Q: The target is the DNA gyrase inhibitor GyrI from an unclassified Sphingomonas.

Target sequence: MQTTYTPDDVTIRDVAPTPVAIMEHRGDPVTIGATIQRFIAWRKATGLSPTVSPTFNVFHSDPRTTPPAQYRMDLCVGTDRPIEANGERIETGTIPGGRCAVLRVVGNTDNLELAALYLYRDWLPASGEEARDFPLYCQRVAFFPEVPEHEAVAELFLPLK

Starting minibinder: MPRDLTLDEVIELLRRRFPNPAVFRFFLRRFLRQYRYLARRGEPSVRQAFLALYGEFPPFPDDNLDDLRYLAV

Predicted complex (target, then binder):
């Protein structure tokens, strides 16, 4: 499991705009499980399995510094289909395209904090790049139980100007 | 005030509920994530971290592993 990063671990990728369906979590991070359950149930009912639709999380809040009642994170699935909300609060939107610094996290994808800190505190200042005004987000590329946890993969995207 | 859960009690509850070691480790890691968050904000609570975990997965689902394929956090 990788816990340190170097500049060679980061690639700059020009990312296409990604249409998404969104279930917002707002509130104490310890209550996110209820949002996750509703998102999983909705996603299953609409046929948006991970094999045909990519999985994203958009991190609007830093849980280290955000009051719990104000914490916000979006659970997203990539899709351009018309969305049947089925009684859930589902919004449609787009993860904007453009240049992103991309950092691949393998093994400990439950906690992306070290990777995020590396991008913001080490990589970005040394890179000469500037962050865009869109939040850090990730794609969950491979995860348990389809792969063992030590083989789980997430890609962390820092949007650049 | 009800008796507080201990870490050892949560570990044993998870081991009994999830005898497959890979599944046990998966839920233990997610429990510890919740516990560390609560501890960081000055409110360590084994009980609260365990209850937060249960909000992700209803008690005693027969096919909970199928739903894990949709887990997005």
């Amino acid at each position: 499991m990788q816990t340190t990063y170097t500049p060679d671990d980061v690639t700059i990728r020009d990312v296409a705009p990604t249409p998404v369906a969104i279930m917002e979590h707002r509130g104490d991070p310890v209550t996110i499980g209820a949002t996750i359950q509703r998102f999983i149930a909705w996603r299953k009912a609409t046929g948006l399995s991970p094999t045909v639709s990519p999985t994203f999380n958009v991190f609007h809040s830093d849980p280290r510094t955000t009051p719990p009642a104000q914490y916000r994170m979006d659970l997203c699935v990539g899709t351009d289909r018309p969305i049947e909300a089925n009684g859930e609060r589902i919004e449609t939107g787009t993860i904007p395209g453009g240049r992103c610094a991309v950092l691949r996290v393998v093994g400990n994808t439950d906690n992306l904090e070290l990777a995020a800190l590396y991008l913001y505190r080490d990589w970005l200042p040394a890179s000469g790049e500037e962050a865009r005004d869109f939040p850090l987000y990730c794609q969950r590329v491979a995860f348990f139980p389809e792969v063992p946890e030590h083989e789980a993969v997430a890609e962390l995207f820092l949007p650049l100007k | 005030m009800p008796r507080d859960l201990t870490l050892d009690e949560v570990i044993e509850l998870l081991r009994r509920r999830f005898p497959n070691p890979a599944v046990f480790r998966f839920f233990l890691r997610r429990f510890l994530r919740q516990y560390r968050y609560l501890a960081r904000r000055g409110e360590p609570s084994v009980r609260q971290a365990f209850l937060a975990l249960y909000g992700e997965f209803p008690p005693f689902p027969d096919d909970n592993l199928d739903d894990l394929r949709y887990l997005a956090v």

A: All structures and outcomes here are computed predictions, not measurements, and real binding may differ.

Q: The first round changes the binder's Glu56 to Met, Leu65 to Pro, Arg69 to Ala and Val73 to Ile. What happens?

A: Predicted binding is stronger, and all four are kept. Met56 puts a nonpolar side chain against target Ile36 in place of a charge. Ala69 touches target Pro50 and Phe143, whereas arginine lay against Pro145 and Glu146. Ile73 retains valine's contacts with target Ile36 and Leu75, and Pro65 makes no lasting contact. This round alone cannot divide the credit.

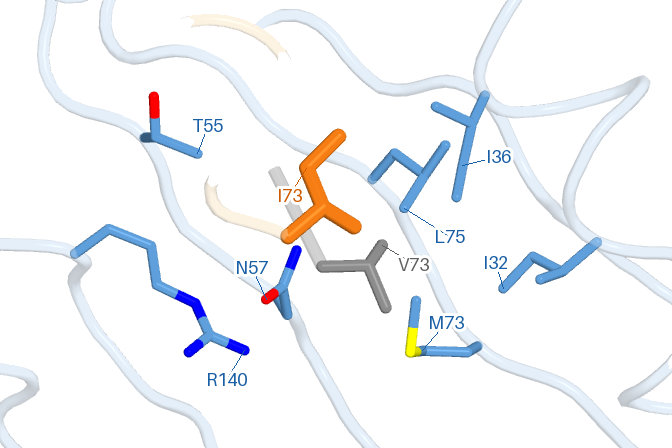
Val73 to Ile near target Ile36 and Leu75, with the old side chain gray, the new one orange and target residues blue. Only one of the repeated predictions is pictured each time, with dashes for its possible hydrogen bonds; only those that persist from model to model count as bonds in the text.

Q: What about reverting just Met56 to Glu?

A: That brings a large predicted loss, so methionine stays. Glutamate gives up the contact with target Ile36, and binder Arg40 loses its salt bridge to target Glu113. A carboxylate is costly to take out of water, which probably makes it a poor partner for this nonpolar patch.

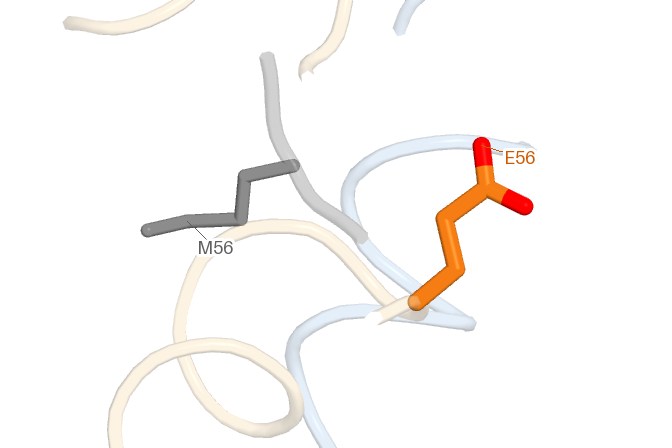
Met56 to Glu, with the old binder laid onto the new pose.

Q: And Arg29 to Ala, Phe57 to Trp, Phe60 to Leu and Tyr70 to Phe?

A: Predicted binding is much weaker. Binder Tyr70 lay against target Ile40, Arg43, Lys44, Ser49 and Pro50, but the binder shifts and phenylalanine retains only Ile40. Ala29 cannot make arginine's bonds to target Asn108 and Glu149, and position 60 lets go of target Ile40. Any of these could contribute.

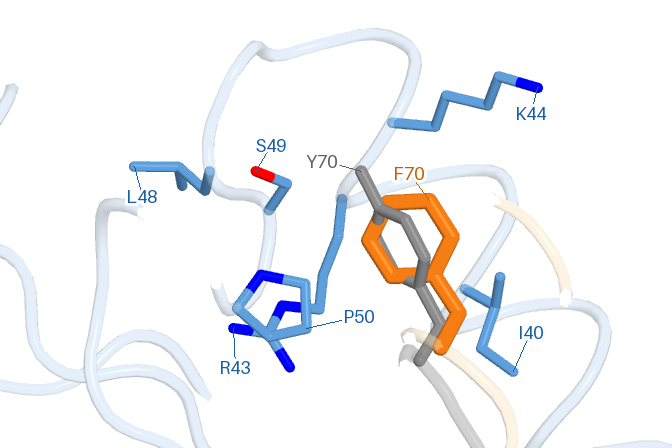
Tyr70 to Phe beside target Ile40, Arg43, Lys44 and Pro50.

Q: How does Gly55 to Pro fare?

A: It gives a predicted gain and is carried forward. In the binder's third helix, glycine made a backbone hydrogen bond to target Gln37; proline instead rests on target Gly33 and Ala34. Its ring plausibly fits over these small residues while stiffening the backbone.

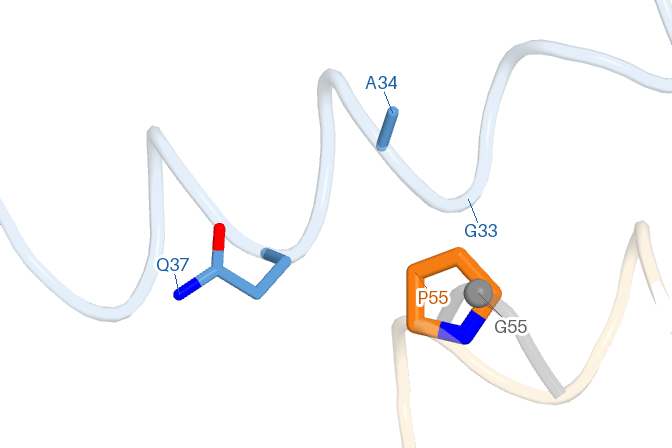
Gly55 to Pro with target Gly33, Ala34 and Gln37.

Q: What comes of Ala52 to Ile, Met56 to Gln, Ala69 to Met and Ala72 to Ile?

A: The set is predicted to impair binding severely. Both isoleucines keep the alanines' partners, and Met69 adds target Thr51, Pro145 and Glu146. Gln56 loses target Gly33 and brings a polar amide against Ile36. That polarity or the extra bulk may be responsible, but the contacts don't settle it.

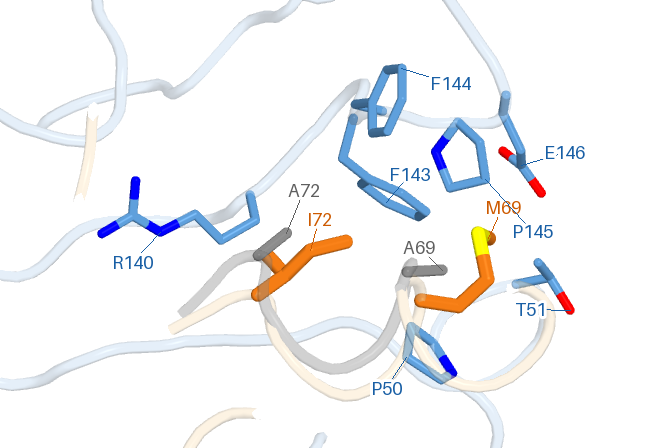
Ala69 to Met and Ala72 to Ile near target Pro50, Arg140 and Phe143.

Q: Next are Arg40 to Tyr, Arg41 to Val, Pro55 to Asn and Tyr70 to Leu.

A: The predicted loss is large, and the binder can no longer be placed reliably, so the new contacts are unknown. The replacements remove the arginines that paired with target Glu113 and Asp28, the proline over target Gly33 and Ala34, and the broad tyrosine ring.

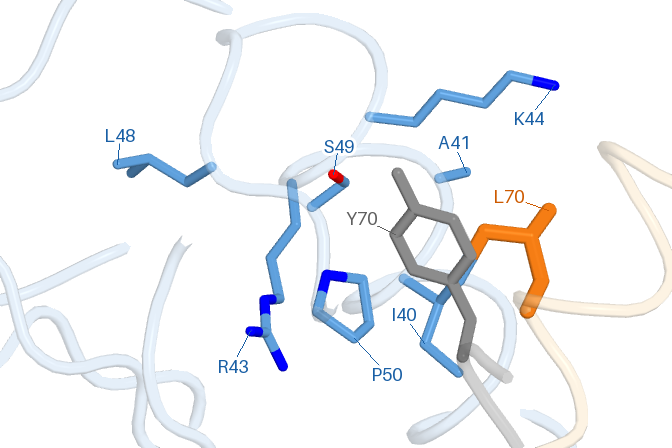
Tyr70 to Leu with target Ile40, Arg43, Lys44 and Pro50.

Q: What of Arg33 to Glu, Arg41 to Ala, Tyr70 to Ile and Ala72 to Leu?

A: Predicted binding is far weaker, with no trustworthy arrangement of the complex. Binder Arg33 bonded to the backbone of target Asp110, so glutamate there might be repelled. The arginine that paired with target Asp28 is also gone, as is the binder's Tyr70 ring.

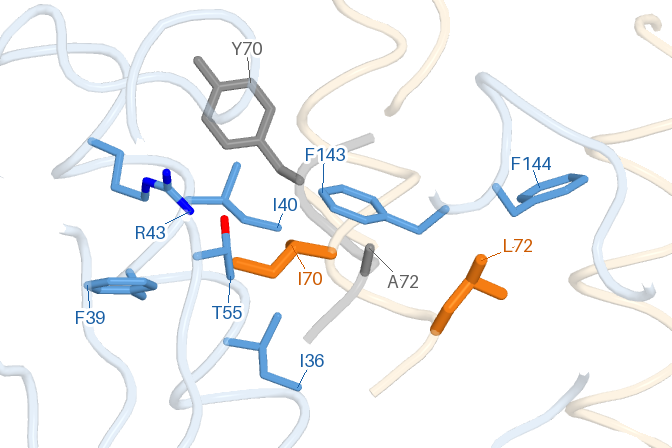
Tyr70 to Ile and Ala72 to Leu near target Ile40, Arg43 and Phe143.

Q: Suppose the round combines Gln34 to Lys, Met56 to Asn, Tyr70 to Gly and Ile73 to Gln.

A: A large predicted loss follows, and the binder's position is uncertain. Met56 and Ile73 both covered target Ile36, which polar amides probably suit less well, while glycine has no side chain to fill tyrosine's place. Binder Gln34 only grazed the target.

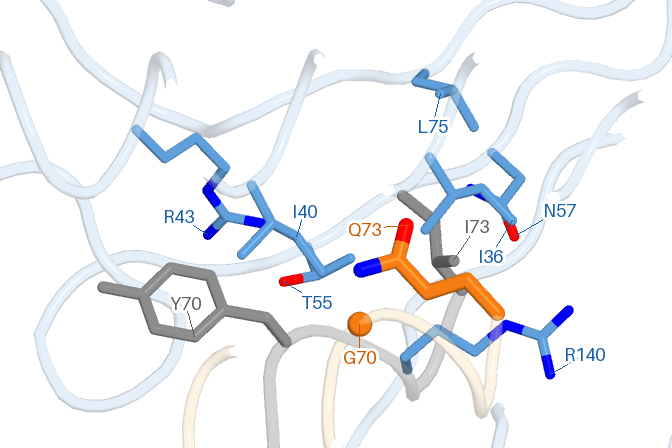
Ile73 to Gln and Tyr70 to Gly with target Ile36, Ile40 and Leu75.

Q: How about Val23 to Ile, Phe50 to Tyr, Pro58 to Glu and Pro61 to Ser?

A: Together they are predicted to improve binding, and they join the best design so far. Ile23 meets target Phe144 as valine did, Glu58 brushes target Gln37, and Tyr50 and Ser61 have no stable target partner. Binder Pro55 and Pro59 now settle against Gln37, the former adding a backbone hydrogen bond, so the benefit may be partly indirect.

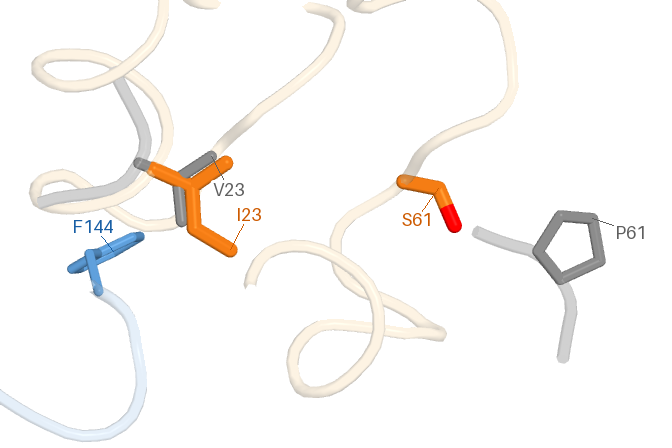
Val23 to Ile and Pro61 to Ser, with target Phe144.

Q: And Glu12 to Ala, Ala52 to Leu, Met56 to Leu and Asn64 to Leu?

A: Predicted binding is weaker. Positions 12 and 64 stay off the interface, and Leu52 and Leu56 keep their predecessors' partners, but binder Pro55 loses target Gly33. Extra bulk at 52, against target Val30, might nudge the third helix.

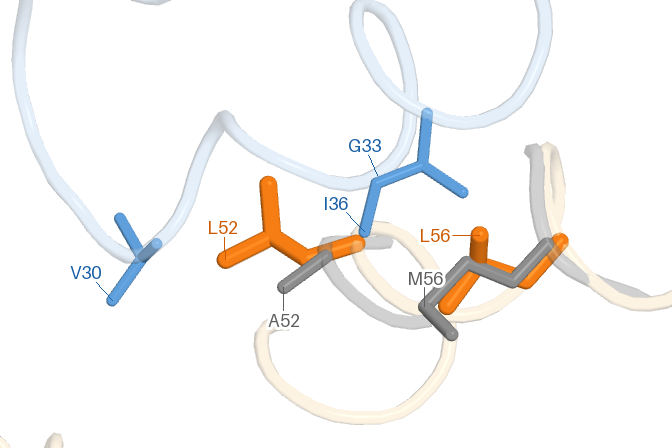
Met56 to Leu and Ala52 to Leu beside target Val30, Gly33 and Ile36.

Q: What follows from Arg30 to Gly, Glu58 to Ile, Ala69 to Phe and Tyr70 to Phe?

A: There is a large predicted loss. Gly30 forfeits salt bridges to target Asp110 and Glu149 and may loosen the second helix. Phe69 trades target Pro50 for Thr51 and Pro145. Phe70 keeps all of tyrosine's partners this time, so those contacts don't seem to require the hydroxyl.

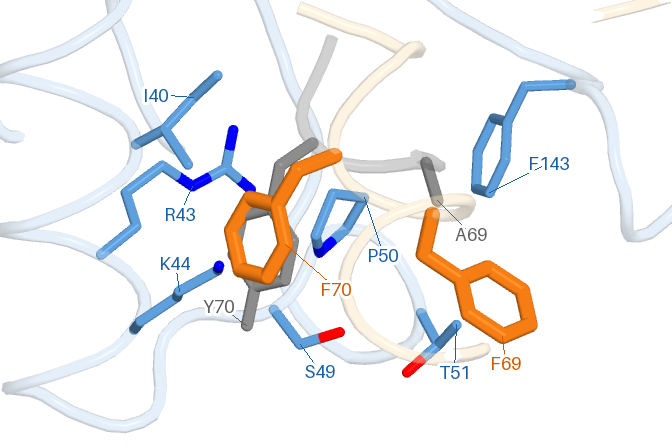
Tyr70 to Phe and Ala69 to Phe near target Ile40, Pro50 and Phe143.

Q: What does Ala52 to Val do alone?

A: It is predicted to impair binding. Valine still touches target Val30, but target Gln37 loses its hydrogen bond with binder Pro55 and its contact with binder Pro59. Alanine, being smaller and better suited to a helix, probably lets this segment sit more snugly.

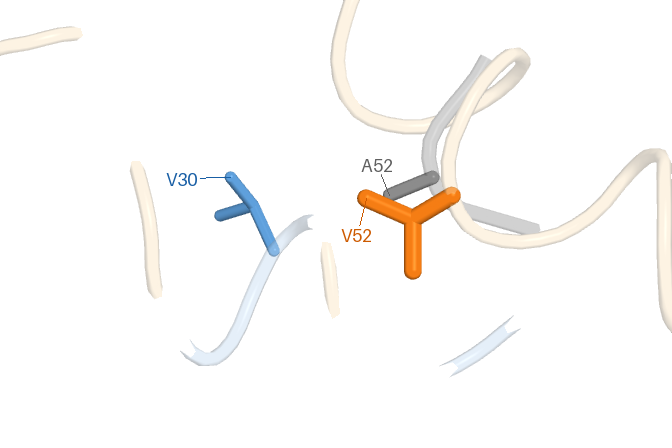
Ala52 to Val next to target Val30.

Q: And Phe60 to Glu by itself?

A: Predicted binding is weaker. This loop phenylalanine only skimmed target Ile40, and glutamate finds no lasting partner. Binder Pro55 also loses target Gln37, and binder Ile73 loses target Phe39, suggesting that a charge here unsettles the surrounding interface.

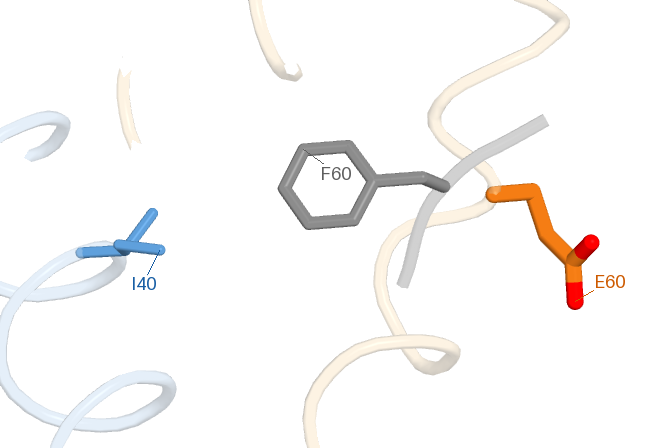
Phe60 to Glu next to target Ile40.

Q: Now take Ala52 to Asp, Pro55 to Glu, Ala72 to Gln and Ile73 to Arg.

A: Predicted binding is much weaker, despite new hydrogen bonds from Gln72 and Arg73. Binder Ile73 nestled among target Ile36, Phe39, Thr55 and Leu75; arginine keeps only Ile36 of these and approaches the positive target Arg140. Asp52 and Glu55 put charges against target Val30 and Ala34. These largely nonpolar sites probably disfavor charge.

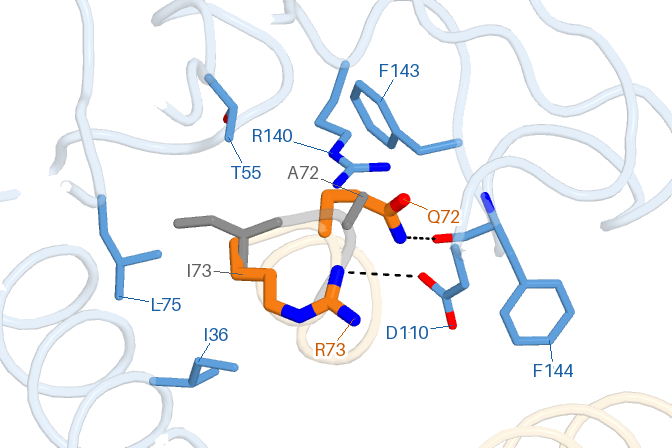
Ile73 to Arg and Ala72 to Gln among target Ile36, Leu75, Arg140 and Phe143.

Q: What about Arg33 to Lys, Arg40 to Met, Pro55 to Gly and Ala72 to Tyr?

A: They bring a large predicted loss. Lys33 preserves the contacts with target Asp110, and Tyr72 reaches further, to target Phe144 and Ala152. However, Met40 cannot form the salt bridge to target Glu113, and Gly55 hardly meets the surface proline covered. Those losses may dominate, or the tyrosine may be too bulky.

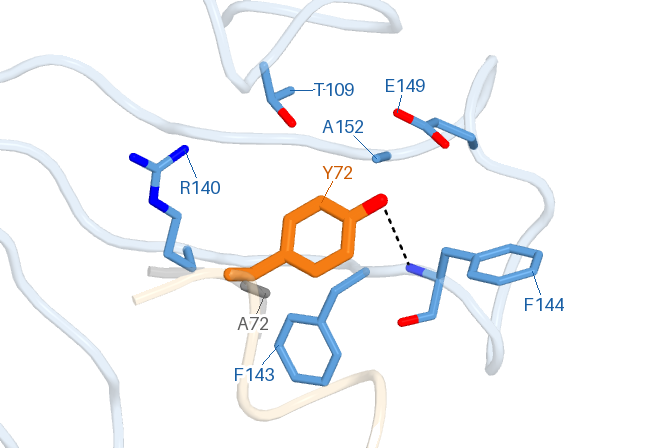
Ala72 to Tyr with target Arg140, Phe143, Phe144 and Ala152.

Q: How does Met56 to Leu do on its own?

A: Predicted binding is essentially unchanged, and methionine stays. Leucine covers the same target Gly33 and Ile36, so nonpolar character seems to matter more than exact shape. The earlier loss in the round containing Leu56 therefore probably involves its companions.

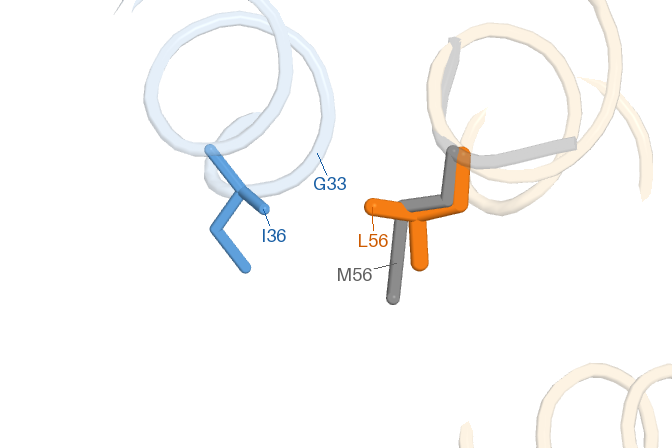
Met56 to Leu beside target Gly33 and Ile36.

Q: And Arg29 to Gln?

A: Predicted binding holds about level, and arginine is retained. It made hydrogen bonds to target Gly107 and Asn108 and salt bridges to target Asp110 and Glu149, whereas glutamine makes only glancing contact. Perhaps those bonds barely repay the cost of displacing water.

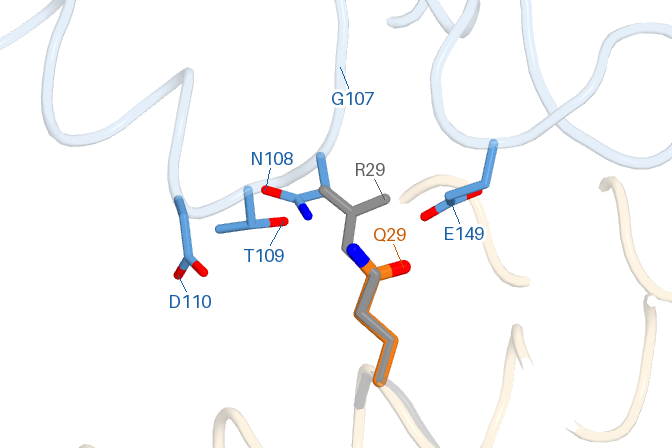
Arg29 to Gln near target Asn108, Asp110 and Glu149.

Q: What happens with Arg30 to Lys, Gln34 to Asn, Tyr37 to Arg and Leu68 to Tyr?

A: The combination is predicted to impair binding greatly. Lys30 pairs with target Asp110 but not Glu149, and Arg37 keeps target Val30 but loses Pro29, which the aromatic ring covered. Tyr68 adds target Phe144. A poorer fit along the second helix is a plausible cause, though no replacement is isolated.

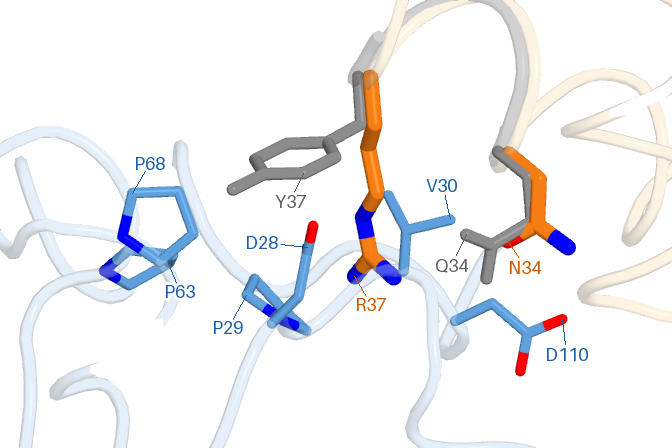
Tyr37 to Arg and Gln34 to Asn near target Asp28, Pro29 and Val30.

Q: And Arg33 to His, Pro59 to Thr, Phe60 to Leu and Ala69 to Met?

A: There is no clear predicted change, so they are not adopted. Thr59 and Met69 add backbone hydrogen bonds with target Lys44 and Phe144, respectively. Meanwhile, position 33 moves from target Asp110 to Asn111, Leu60 has no lasting contact, and binder Ile23 and Phe26 leave target Phe144. Gains and losses may cancel.

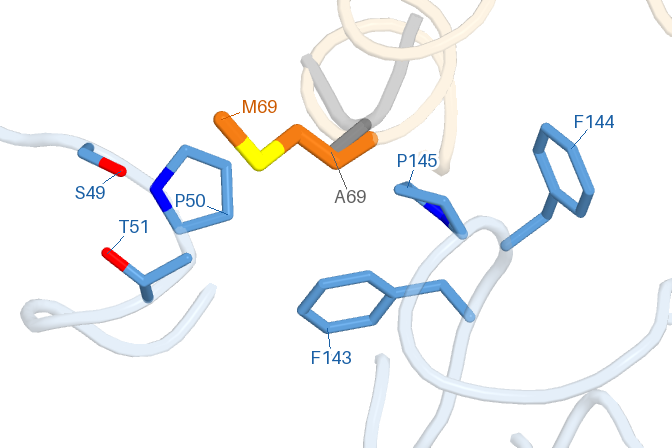
Ala69 to Met with target Pro50, Thr51, Phe143 and Phe144.

Q: Which design comes out best overall?

A: The one from the ninth round, with a confidently modelled interface and far stronger predicted binding than the start. Its new residues are Ile23, Tyr50, Pro55, Met56, Glu58, Ser61, Pro65, Ala69 and Ile73.

Final sequence: MPRDLTLDEVIELLRRRFPNPAIFRFFLRRFLRQYRYLARRGEPSVRQAYLALYPMFEPFSDDNPDDLAYLAI

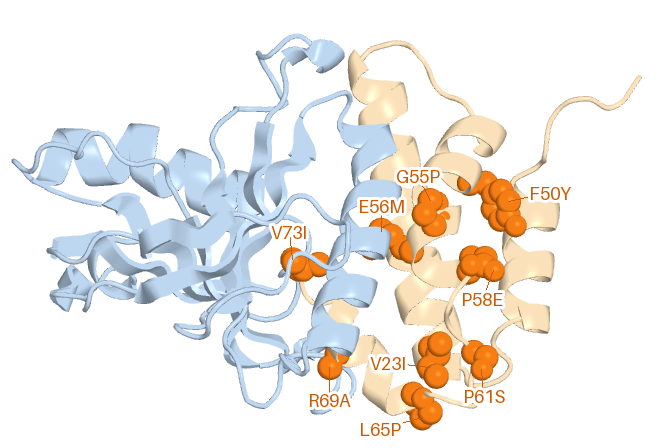
The final complex, with the target pale blue, the binder pale orange and side chains that differ from the start as orange spheres.

Q: So what does this target want from a binder?

A: The predictions favor a close, nonpolar fit along target Val30 to Ile40. Single replacements support a small alanine at binder position 52, proline at 55, methionine or leucine at 56, and phenylalanine over glutamate at 60.

Combined replacements give less direct support for Ile73 in the pocket around target Ile36 and Leu75, Tyr70 between target Ile40 and Pro50, and Tyr37 over target Pro29 and Val30. They also favor binder Arg30, Arg40 and Arg41 facing the target's acidic residues, while position 29 tolerates glutamine.

The predictions argue against charges on the nonpolar patches, extra bulk at 52, and enlarging a side chain merely to add contacts, since every round that enlarges binder Ala72 comes with a large predicted loss, albeit alongside other replacements.